# Mutating a nanobody against an MgtE intracellular domain protein

The starting design is a 125-residue nanobody that sits against a largely helical surface of its target, using all three CDR loops and part of its framework. The target is a magnesium transporter MgtE intracellular domain-containing protein from Nonomuraea glycinis, possibly a single domain of it.

Target sequence: MLLAHRRDLSPEIRDALADDPDAKVVKSIAPHPGLSEAQLRAMVTRHGARVLAKVAVNPDATAQLLQDLALHRPPVQTRRCRSA

Starting design: QVQLVETGGGLVQAGGSLRLSCAASGRTPGVVLYAWFRQAPGTEREFVALIRLYGTTRYADSVKGRFVISRDNDKNMAYLQMNSLKSEDTAIYYCGAALVDDDDDDGDPSIEEYWGQGTQVTVSS

In silico complex, binder last:
Amino acid sequence: MLLAHRRDLSPEIRDALADDPDAKVVKSIAPHPGLSEAQLRAMVTRHGARVLAKVAVNPDATAQLLQDLALHRPPVQTRRCRSA
Amino acid sequence: QVQLVETGGGLVQAGGSLRLSCAASGRTPGVVLYAWFRQAPGTEREFVALIRLYGTTRYADSVKGRFVISRDNDKNMAYLQMNSLKSEDTAIYYCGAALVDDDDDDGDPSIEEYWGQGTQVTVSS
């Protein structure tokens, strides 16, 4: 928990999880430090709102990135996203 | 939690082959990725290969074309086939797994890494 934040995941594992096709996997890695802006953008493009809330709390996400992603966010109702 | 046990290490002559196995037990349905790392004396741990749940792989440049990672999800096993071994491949090889711990739709998923105890591979010239 706190150790994961202080001792980053293996970078190669982190990067592989960031582009995983499963939104649950990407959601779990999205707040992790060390992800590039390109990775954060790509995961939101691929997975949409399910991931955006977690990218929003990523320590490396810039205000400009989050603004850009919010503008491209919302199509029609996504399936049963209640928490954010 | 997941426990990982590596087998298949040993002494092999340069140019030879070895196949490492990694047996996972415990909460294995949550394992989304297996990886192999290695560490030679006096060095930092080095990435070797990984395989995701549905079979896509990545390799360190130093092993591409010589090593092949695979997994058997029914048996909770990962494997590393090591061909054309060189002396610089001498190391302790560690199996790792990444687990997504998600309690349902509303839980906050988390990533946990688990590691085995390692198996020694020694490549003699």

Numbering is sequential along each chain and follows no antibody scheme. All structures here are computed, so every effect on binding is a prediction rather than a measurement.

Binder Leu33, Ala35, Phe37 and Trp115 gather around target Ile13, while binder Ile111 rests on target Leu9, Leu17 and Ser28. Around this mostly nonpolar patch, binder Arg52 and Arg58 form salt bridges with target Asp19, and binder Asp102 and Asp108 pair with target Lys24 and Lys54, respectively.

## 1. Positions 33, 58, 107 and 108

This mutant changes leucine 33 to arginine, arginine 58 to lysine, glycine 107 to proline and aspartate 108 to arginine. On the target, Leu33 touches Ile13 and Leu17, Arg58 meets Ala16 and Asp19, Gly107 grazes Lys27, and Asp108 pairs with Lys54.

It comes out far behind the starting baseline in the prediction and cannot be placed reliably on the target. Positive charges introduced at the nonpolar patch and opposite a lysine are plausible causes.

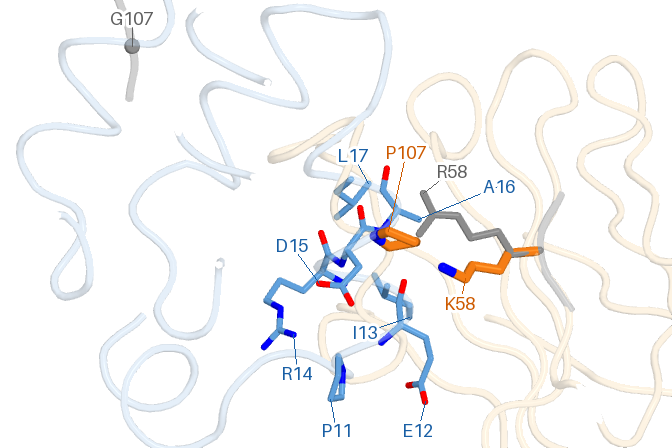
Arginine 58 to lysine and glycine 107 to proline, overlaid on the baseline pose near target Pro11 to Leu17, with old side chains gray, new ones orange and target residues blue. In every panel, a dashed line is a polar contact in that particular model; the text goes by what most predictions agree on, which may be fewer bonds.

## 2. Positions 33, 107, 110 and 111

The mutations are leucine 33 to isoleucine, glycine 107 to aspartate, serine 110 to threonine and isoleucine 111 to valine. Leu33 and Ile111 cover the nonpolar patch, while Gly107 and Ser110 brush target Lys27 and Ser28.

The mutant is superior by the score and becomes the baseline. Both patch positions keep their partners, with Ile33 adding target Ala16 and Val111 adding target His32. Binder Val100 also reaches target Ser28. The reshaped nonpolar side chains may fit more closely, though no single mutation can be credited.

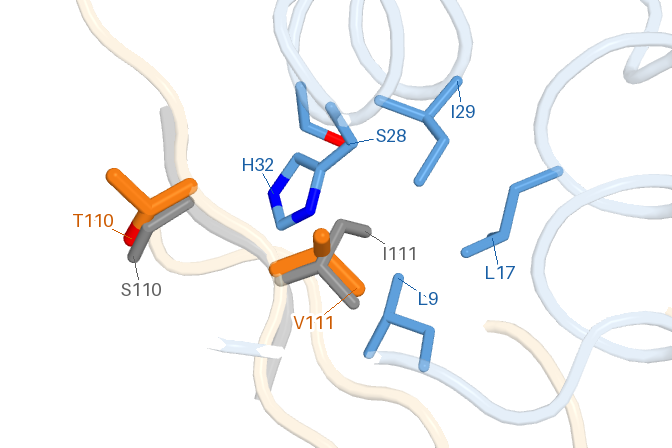
Isoleucine 111 to valine and serine 110 to threonine, near target Leu9, Leu17, Ser28 and His32.

## 3. Positions 108 and 113

Aspartate 108 to serine accompanies glutamate 113 to leucine. Asp108 pairs with target Lys54, and Glu113 hydrogen-bonds to target Ser10 while lying against Leu9 and Ile13.

In the prediction, this pair comes out behind. Ser108 offers the lysine only a hydrogen bond, and Leu113 touches target Asp8, Leu9 and Ile13 but loses the bonds to Ser10. Binder Asp102 also loses its salt bridge. Nonpolar contact apparently cannot repay these polar losses.

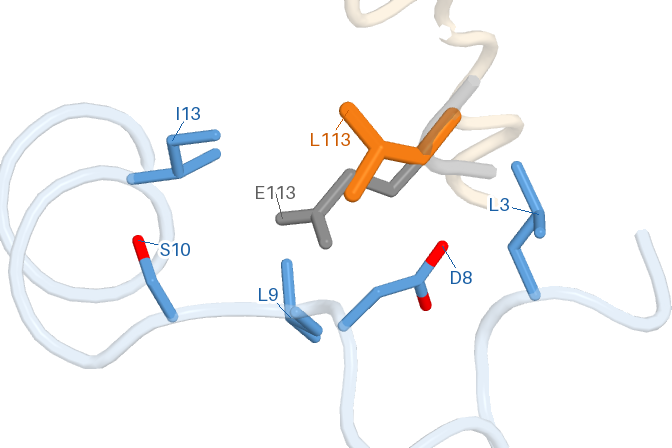
Glutamate 113 to leucine, near target Asp8, Leu9, Ser10 and Ile13.

## 4. Positions 52 and 108

Here the changes are arginine 52 to glutamate and aspartate 108 to tryptophan. Arg52 hydrogen-bonds to the backbone of target Ala16 and pairs with Asp19 and Asp20, while Asp108 pairs with target Lys54.

The result is inferior by the score. The nanobody shifts, Glu52 lies close to target Asp20, and Trp108 finds no lasting partner. Repulsion between the acids probably contributes, as may the lost lysine pairing.

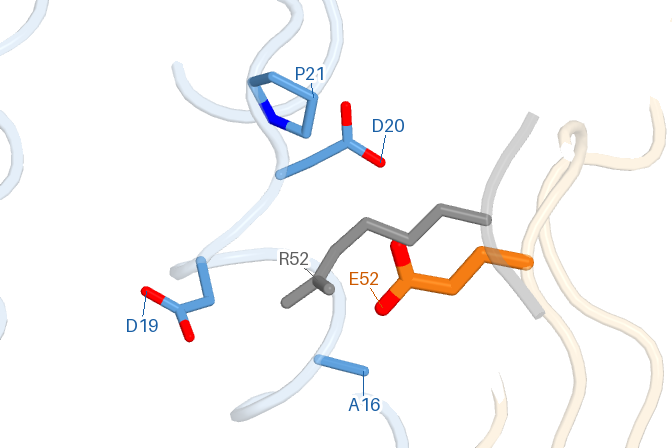
Arginine 52 to glutamate, near target Ala16, Asp19 and Asp20.

## 5. Positions 35 and 107

This mutant combines alanine 35 to aspartate with aspartate 107 to glutamate. Ala35 sits against target Ile13, and Asp107 skims target Lys27 and Lys54.

It comes out far behind in the prediction. Glu107 gains a backbone hydrogen bond with target Lys54, but Asp35 presses a charge against target Ile13, which binder Trp115 no longer touches. The cost of stripping water from a carboxylate at this nonpolar spot is a likely reason.

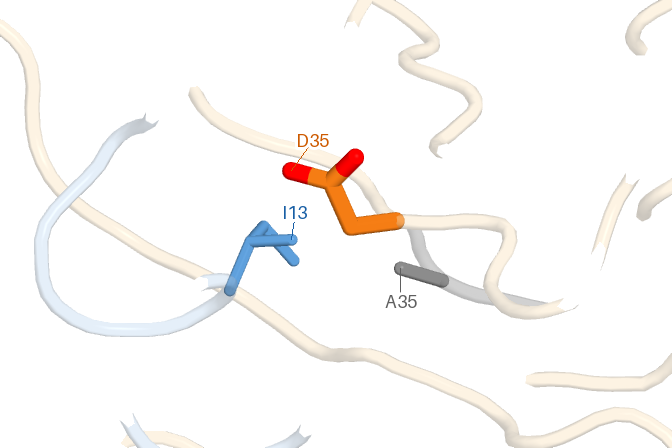
Alanine 35 to aspartate, beside target Ile13.

## 6. Positions 98 and 113

Alanine 98 to tyrosine is paired with glutamate 113 to alanine. Ala98 lightly touches target Ile13 and Leu17, and Glu113 hydrogen-bonds to target Ser10.

By the score, the mutant is inferior. Tyr98 lies on target Leu9 and Ile13, but Ala113 makes no stable contact, and binder Ala35 and Trp115 lose target Ile13. The ring may crowd its neighbors, and the missing hydrogen bonds probably matter too.

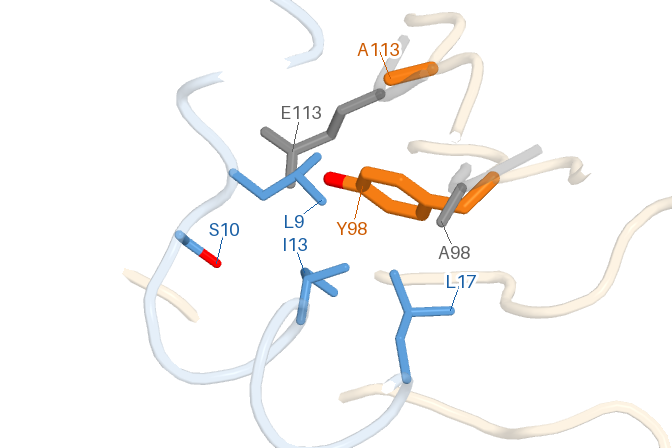
Glutamate 113 to alanine and alanine 98 to tyrosine, near target Leu9, Ser10 and Ile13.

## 7. Positions 35, 50, 58 and 111

The mutations are alanine 35 to valine, leucine 50 to tyrosine, arginine 58 to tryptophan and valine 111 to aspartate. On the target, Ala35 touches Ile13, Leu50 touches Ala16, and Val111 meets Leu9, Leu17, Ser28 and His32. In this baseline, Arg58 only grazes the surface.

The mutant is far inferior by the score, and its placement is uncertain. Added bulk and a charge facing the target's leucines could each spoil the fit.

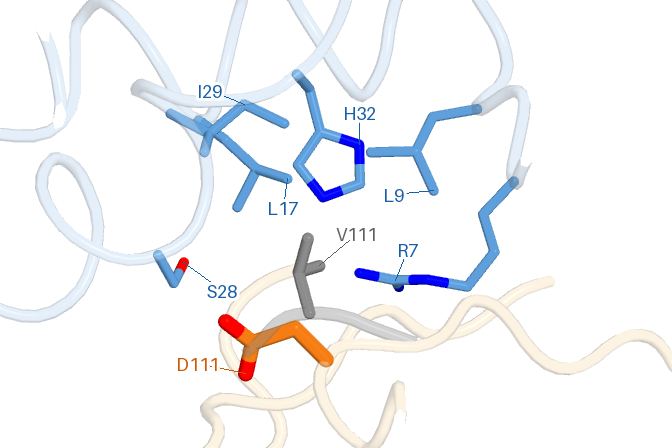
Valine 111 to aspartate, overlaid on the baseline pose near target Leu9, Leu17 and Ser28.

## 8. Positions 54 and 100

Tyrosine 54 to histidine accompanies valine 100 to leucine. Tyr54 has no lasting partner, and Val100 rests on target Val25 and Ser28.

This pair comes out ahead in the prediction and is carried forward as the baseline. His54 meets target Pro21, and Leu100 covers target Lys24 and Val25. Binder Arg58 regains target Ala16 and Asp19, and binder Ala98 settles on target Leu17, although Val111 loses target Leu9. Broader packing may explain the gain, which cannot be divided between the mutations.

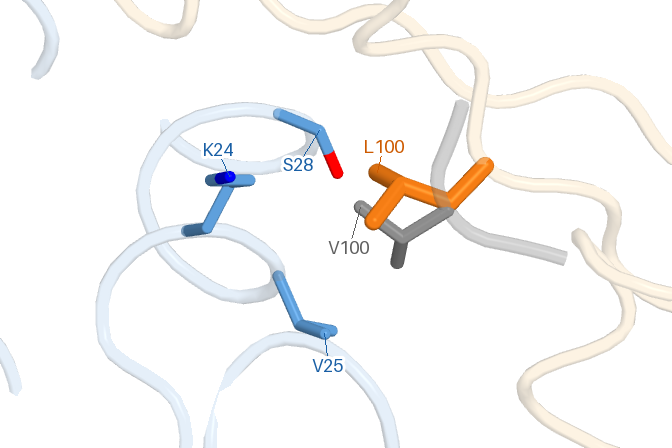
Valine 100 to leucine, near target Lys24, Val25 and Ser28.

## 9. Positions 32, 50, 52 and 102

This mutant changes valine 32 to phenylalanine, leucine 50 to asparagine, arginine 52 to histidine and aspartate 102 to glutamate. On the target, Val32 brushes Leu17 and Val25, Leu50 touches Ala16, Arg52 engages Ala16, Asp19 and Asp20, and Asp102 pairs with Lys24.

It comes out far behind in the prediction. No dependable pose emerges, so contacts cannot show which change in size or polarity is responsible.

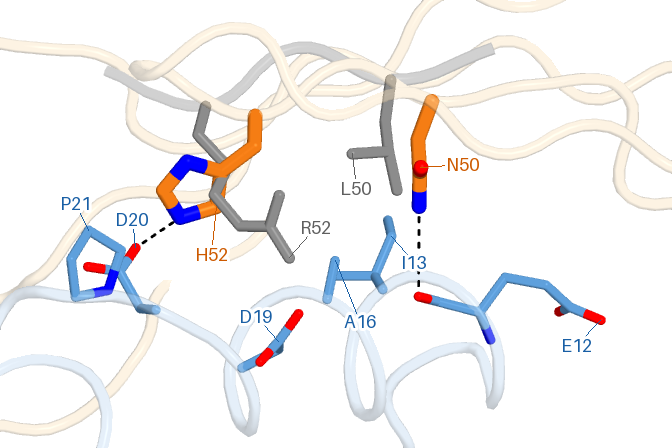
Arginine 52 to histidine and leucine 50 to asparagine, near target Ala16, Asp19 and Asp20.

## 10. Positions 52, 107, 112 and 114

The changes are arginine 52 to tryptophan, aspartate 107 to asparagine, glutamate 112 to glutamine and tyrosine 114 to leucine. Arg52 bridges target Asp19 and Asp20, Asp107 skims target Lys27 and Lys54, Glu112 grazes target Leu9, and Tyr114 has no regular partner.

The mutant is inferior by the score. Trp52 keeps the hydrogen bond to the backbone of target Ala16 and lies against Asp20, but cannot form salt bridges. That loss may contribute, as may the CDR3 mutations.

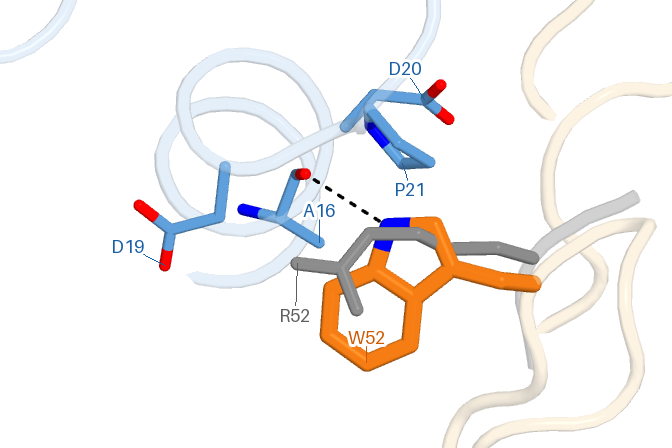
Arginine 52 to tryptophan, near target Ala16, Asp19 and Asp20.

## 11. Positions 54, 58, 109 and 110

Histidine 54 to proline joins arginine 58 to isoleucine, proline 109 to valine and threonine 110 to histidine. On the target, His54 touches Pro21, Arg58 meets Ala16 and Asp19, Pro109 spans Lys24, Lys27 and Ser28, and Thr110 brushes Ser28.

In the prediction, the combination comes out far behind. Pro54 loses its partner, Ile58 forms no salt bridge, and Val109 misses target Lys27, while His110 remains marginal. These scattered losses probably add up.

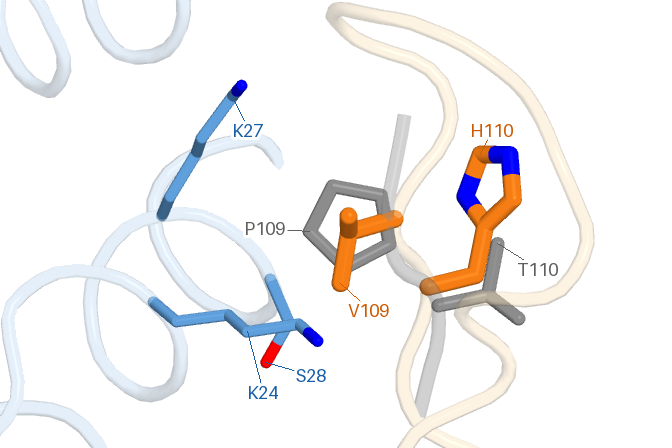
Proline 109 to valine and threonine 110 to histidine, near target Lys24, Lys27 and Ser28.

## 12. Positions 35, 50, 111 and 112

The mutations are alanine 35 to leucine, leucine 50 to threonine, valine 111 to leucine and glutamate 112 to glycine. On the target, Ala35 touches Ile13, Leu50 touches Ala16, Val111 meets Leu17 and Ser28, and Glu112 grazes Leu9.

By the score, this mutant is far inferior. Leu35 keeps its partner, but Leu111 switches to target Leu9 and Ile29, and binder positions 33, 50, 52 and 58 loosen around target Ala16. The larger leucines may wedge a close fit apart.

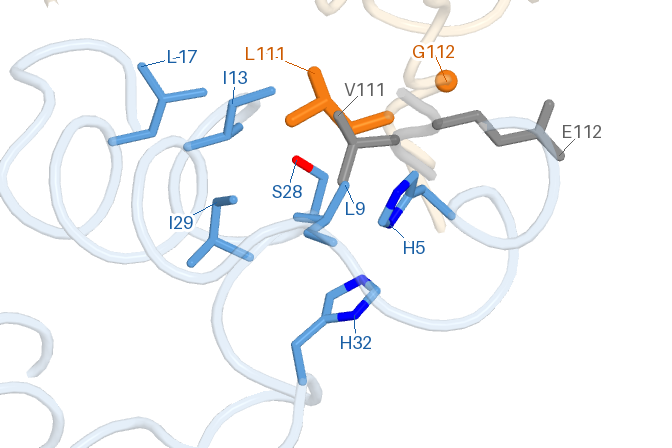
Valine 111 to leucine and glutamate 112 to glycine, near target Leu9, Leu17 and Ile29.

## 13. Positions 52, 54, 106 and 107

This mutant changes arginine 52 to asparagine, histidine 54 to tyrosine, aspartate 106 to alanine and aspartate 107 to isoleucine. Arg52 engages target Ala16, Asp19 and Asp20, and His54 touches target Pro21. The two binder aspartates make little or no contact.

It comes out about level in the prediction, and the baseline stays. Asn52 loses the salt bridges, while Tyr54 covers target Pro21 and Asp22 and binder Leu50 reaches target Ile13. New packing may offset the loss, so Arg52 appears replaceable in some settings.

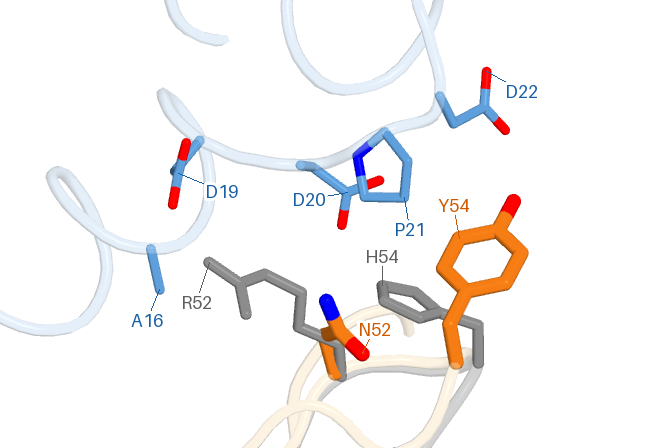
Arginine 52 to asparagine and histidine 54 to tyrosine, near target Asp20, Pro21 and Asp22.

## 14. Positions 58, 100, 109 and 112

Arginine 58 to lysine comes with leucine 100 to phenylalanine, proline 109 to valine and glutamate 112 to histidine. On the target, Arg58 pairs with Asp19, Leu100 covers Lys24 and Val25, Pro109 spans Lys24, Lys27 and Ser28, and Glu112 brushes Leu9.

The result is far inferior by the score. Lys58 and His112 find no stable partner, Phe100 and Val109 touch target Ser28 but miss Lys24, and binder Asp108 loses its salt bridge. Preserving charge or nonpolar character seems insufficient when shape changes.

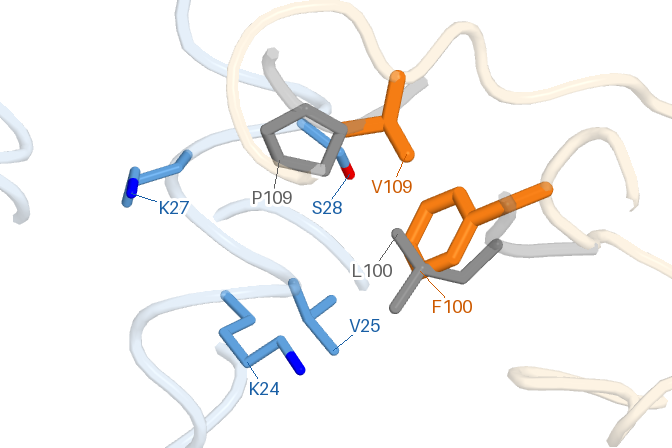
Leucine 100 to phenylalanine and proline 109 to valine, near target Lys24, Val25 and Ser28.

## 15. Positions 111 and 114

Valine 111 to threonine is paired with tyrosine 114 to asparagine. Val111 rests on target Leu17 and Ser28, while Tyr114 makes no lasting contact.

The pair comes out behind in the prediction. Thr111 retains only target Leu17, and Asn114 gains no partner. A hydroxyl probably suits this nonpolar site less than a methyl, though an indirect effect of position 114 is also possible.

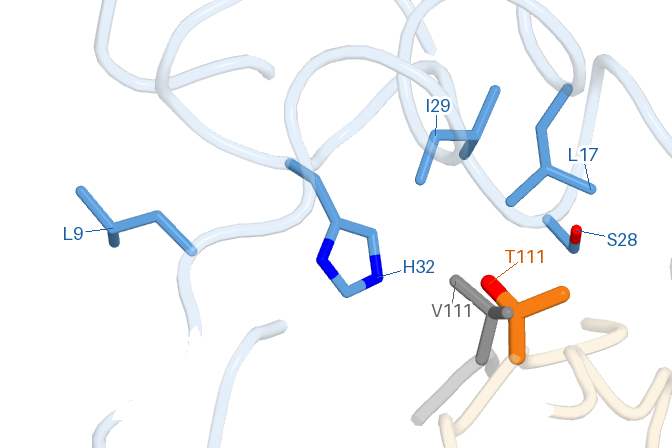
Valine 111 to threonine, near target Leu17 and Ser28.

## 16. Positions 32, 107, 108 and 114

The changes are valine 32 to isoleucine, aspartate 107 to asparagine, aspartate 108 to leucine and tyrosine 114 to glycine. Of the old residues, only Asp108 has a firm partner, target Lys54.

This mutant is far inferior by the score. Ile32 sits closer against target Leu17 and Val25, but the salt bridge disappears and binder Pro109 slips off target Lys24 and Lys27. Losing that bridge and adding a flexible glycine may unsettle CDR3.

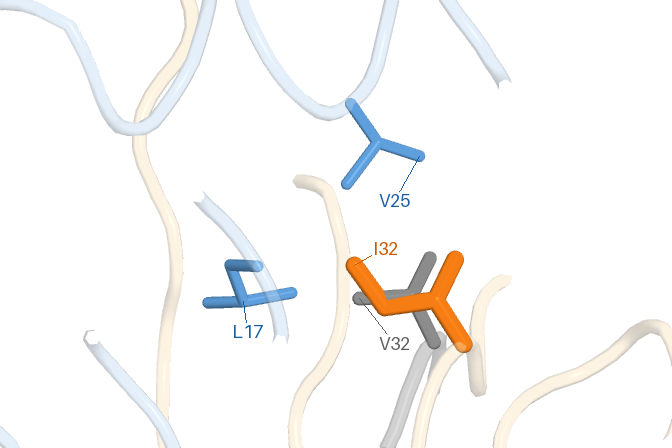
Valine 32 to isoleucine, near target Leu17 and Val25.

## 17. Positions 52 and 112

Arginine 52 to lysine accompanies glutamate 112 to tyrosine. Arg52 engages target Ala16, Asp19 and Asp20, and Glu112 skims target Leu9.

The mutant comes out far behind in the prediction, without a reliable placement. Lysine lacks arginine's branched hydrogen-bonding group, but mutant 13 tolerates losing that group, so Tyr112 may share responsibility.

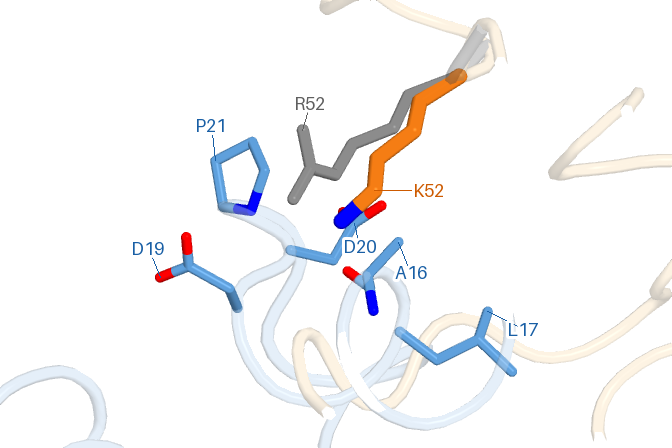
Arginine 52 to lysine, overlaid on the baseline pose near target Ala16, Asp19 and Asp20.

## 18. Positions 112 and 114

The mutations are glutamate 112 to glycine and tyrosine 114 to histidine. Glu112 only grazes target Leu9, and Tyr114 has no regular partner.

By the score, the pair is inferior. Contacts at both positions are unchanged, although binder Arg58 loses target Ala16. This explains little, and an effect on loop shape is one possibility.

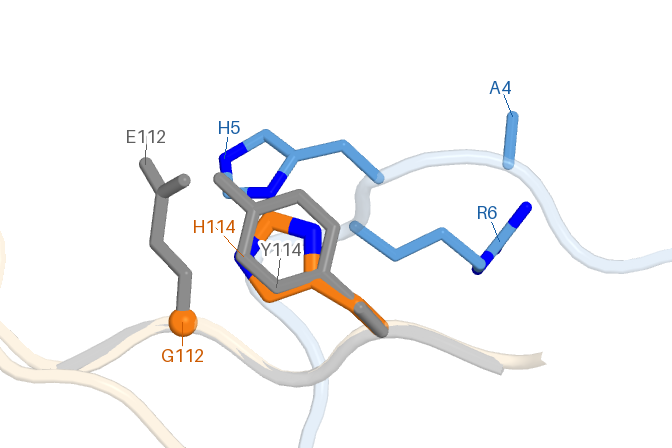
Glutamate 112 to glycine and tyrosine 114 to histidine, near target Ala4, His5 and Arg6.

## The final design and what the target favors

Mutant 8 is the best design and comes out far ahead of the start in the prediction. It carries Ile33, Asp107, Thr110 and Val111 from mutant 2, plus His54 and Leu100, and its interface is modeled with confidence.

Final design: QVQLVETGGGLVQAGGSLRLSCAASGRTPGVVIYAWFRQAPGTEREFVALIRLHGTTRYADSVKGRFVISRDNDKNMAYLQMNSLKSEDTAIYYCGAALLDDDDDDDDPTVEEYWGQGTQVTVSS

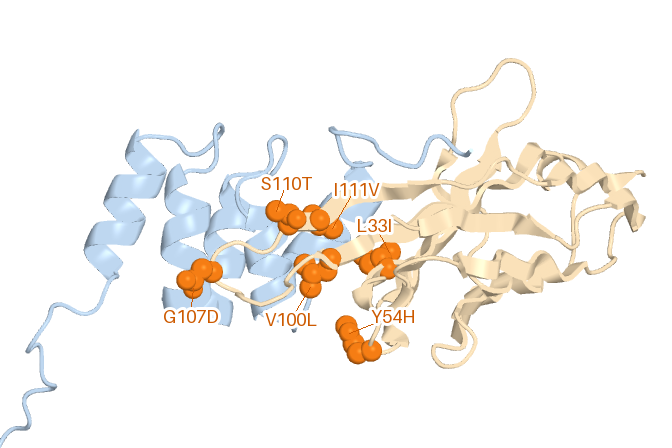
The final complex, with the target pale blue, the binder pale orange and side chains that differ from the start as orange spheres.

The predictions favor a close nonpolar fit over target Ile13, Ala16 and Leu17. The binder supplies it with small Ala35 and Ala98, aliphatic Ile33, Leu50 and Val111, and aromatic Phe37 and Trp115. Binder His54, Leu100 and Pro109 extend the packing from target Pro21 to Ser28.

Around that core, they favor matched polar partners: binder Glu113 for target Ser10, binder Asp102 and Asp108 for target Lys24 and Lys54, and binder Arg58 and, less strictly, Arg52 for the acidic stretch at target Asp19 and Asp20.

Because every mutant combines mutations, preferences at single positions remain inferences. With that limit, the predictions disfavor charge or extra bulk in the core, an acid at binder position 52, and loss of the polar contacts at 58, 108 or 113. They also favor keeping binder Glu112 and Tyr114, since every mutant that alters either falls behind despite their scant contact with the target.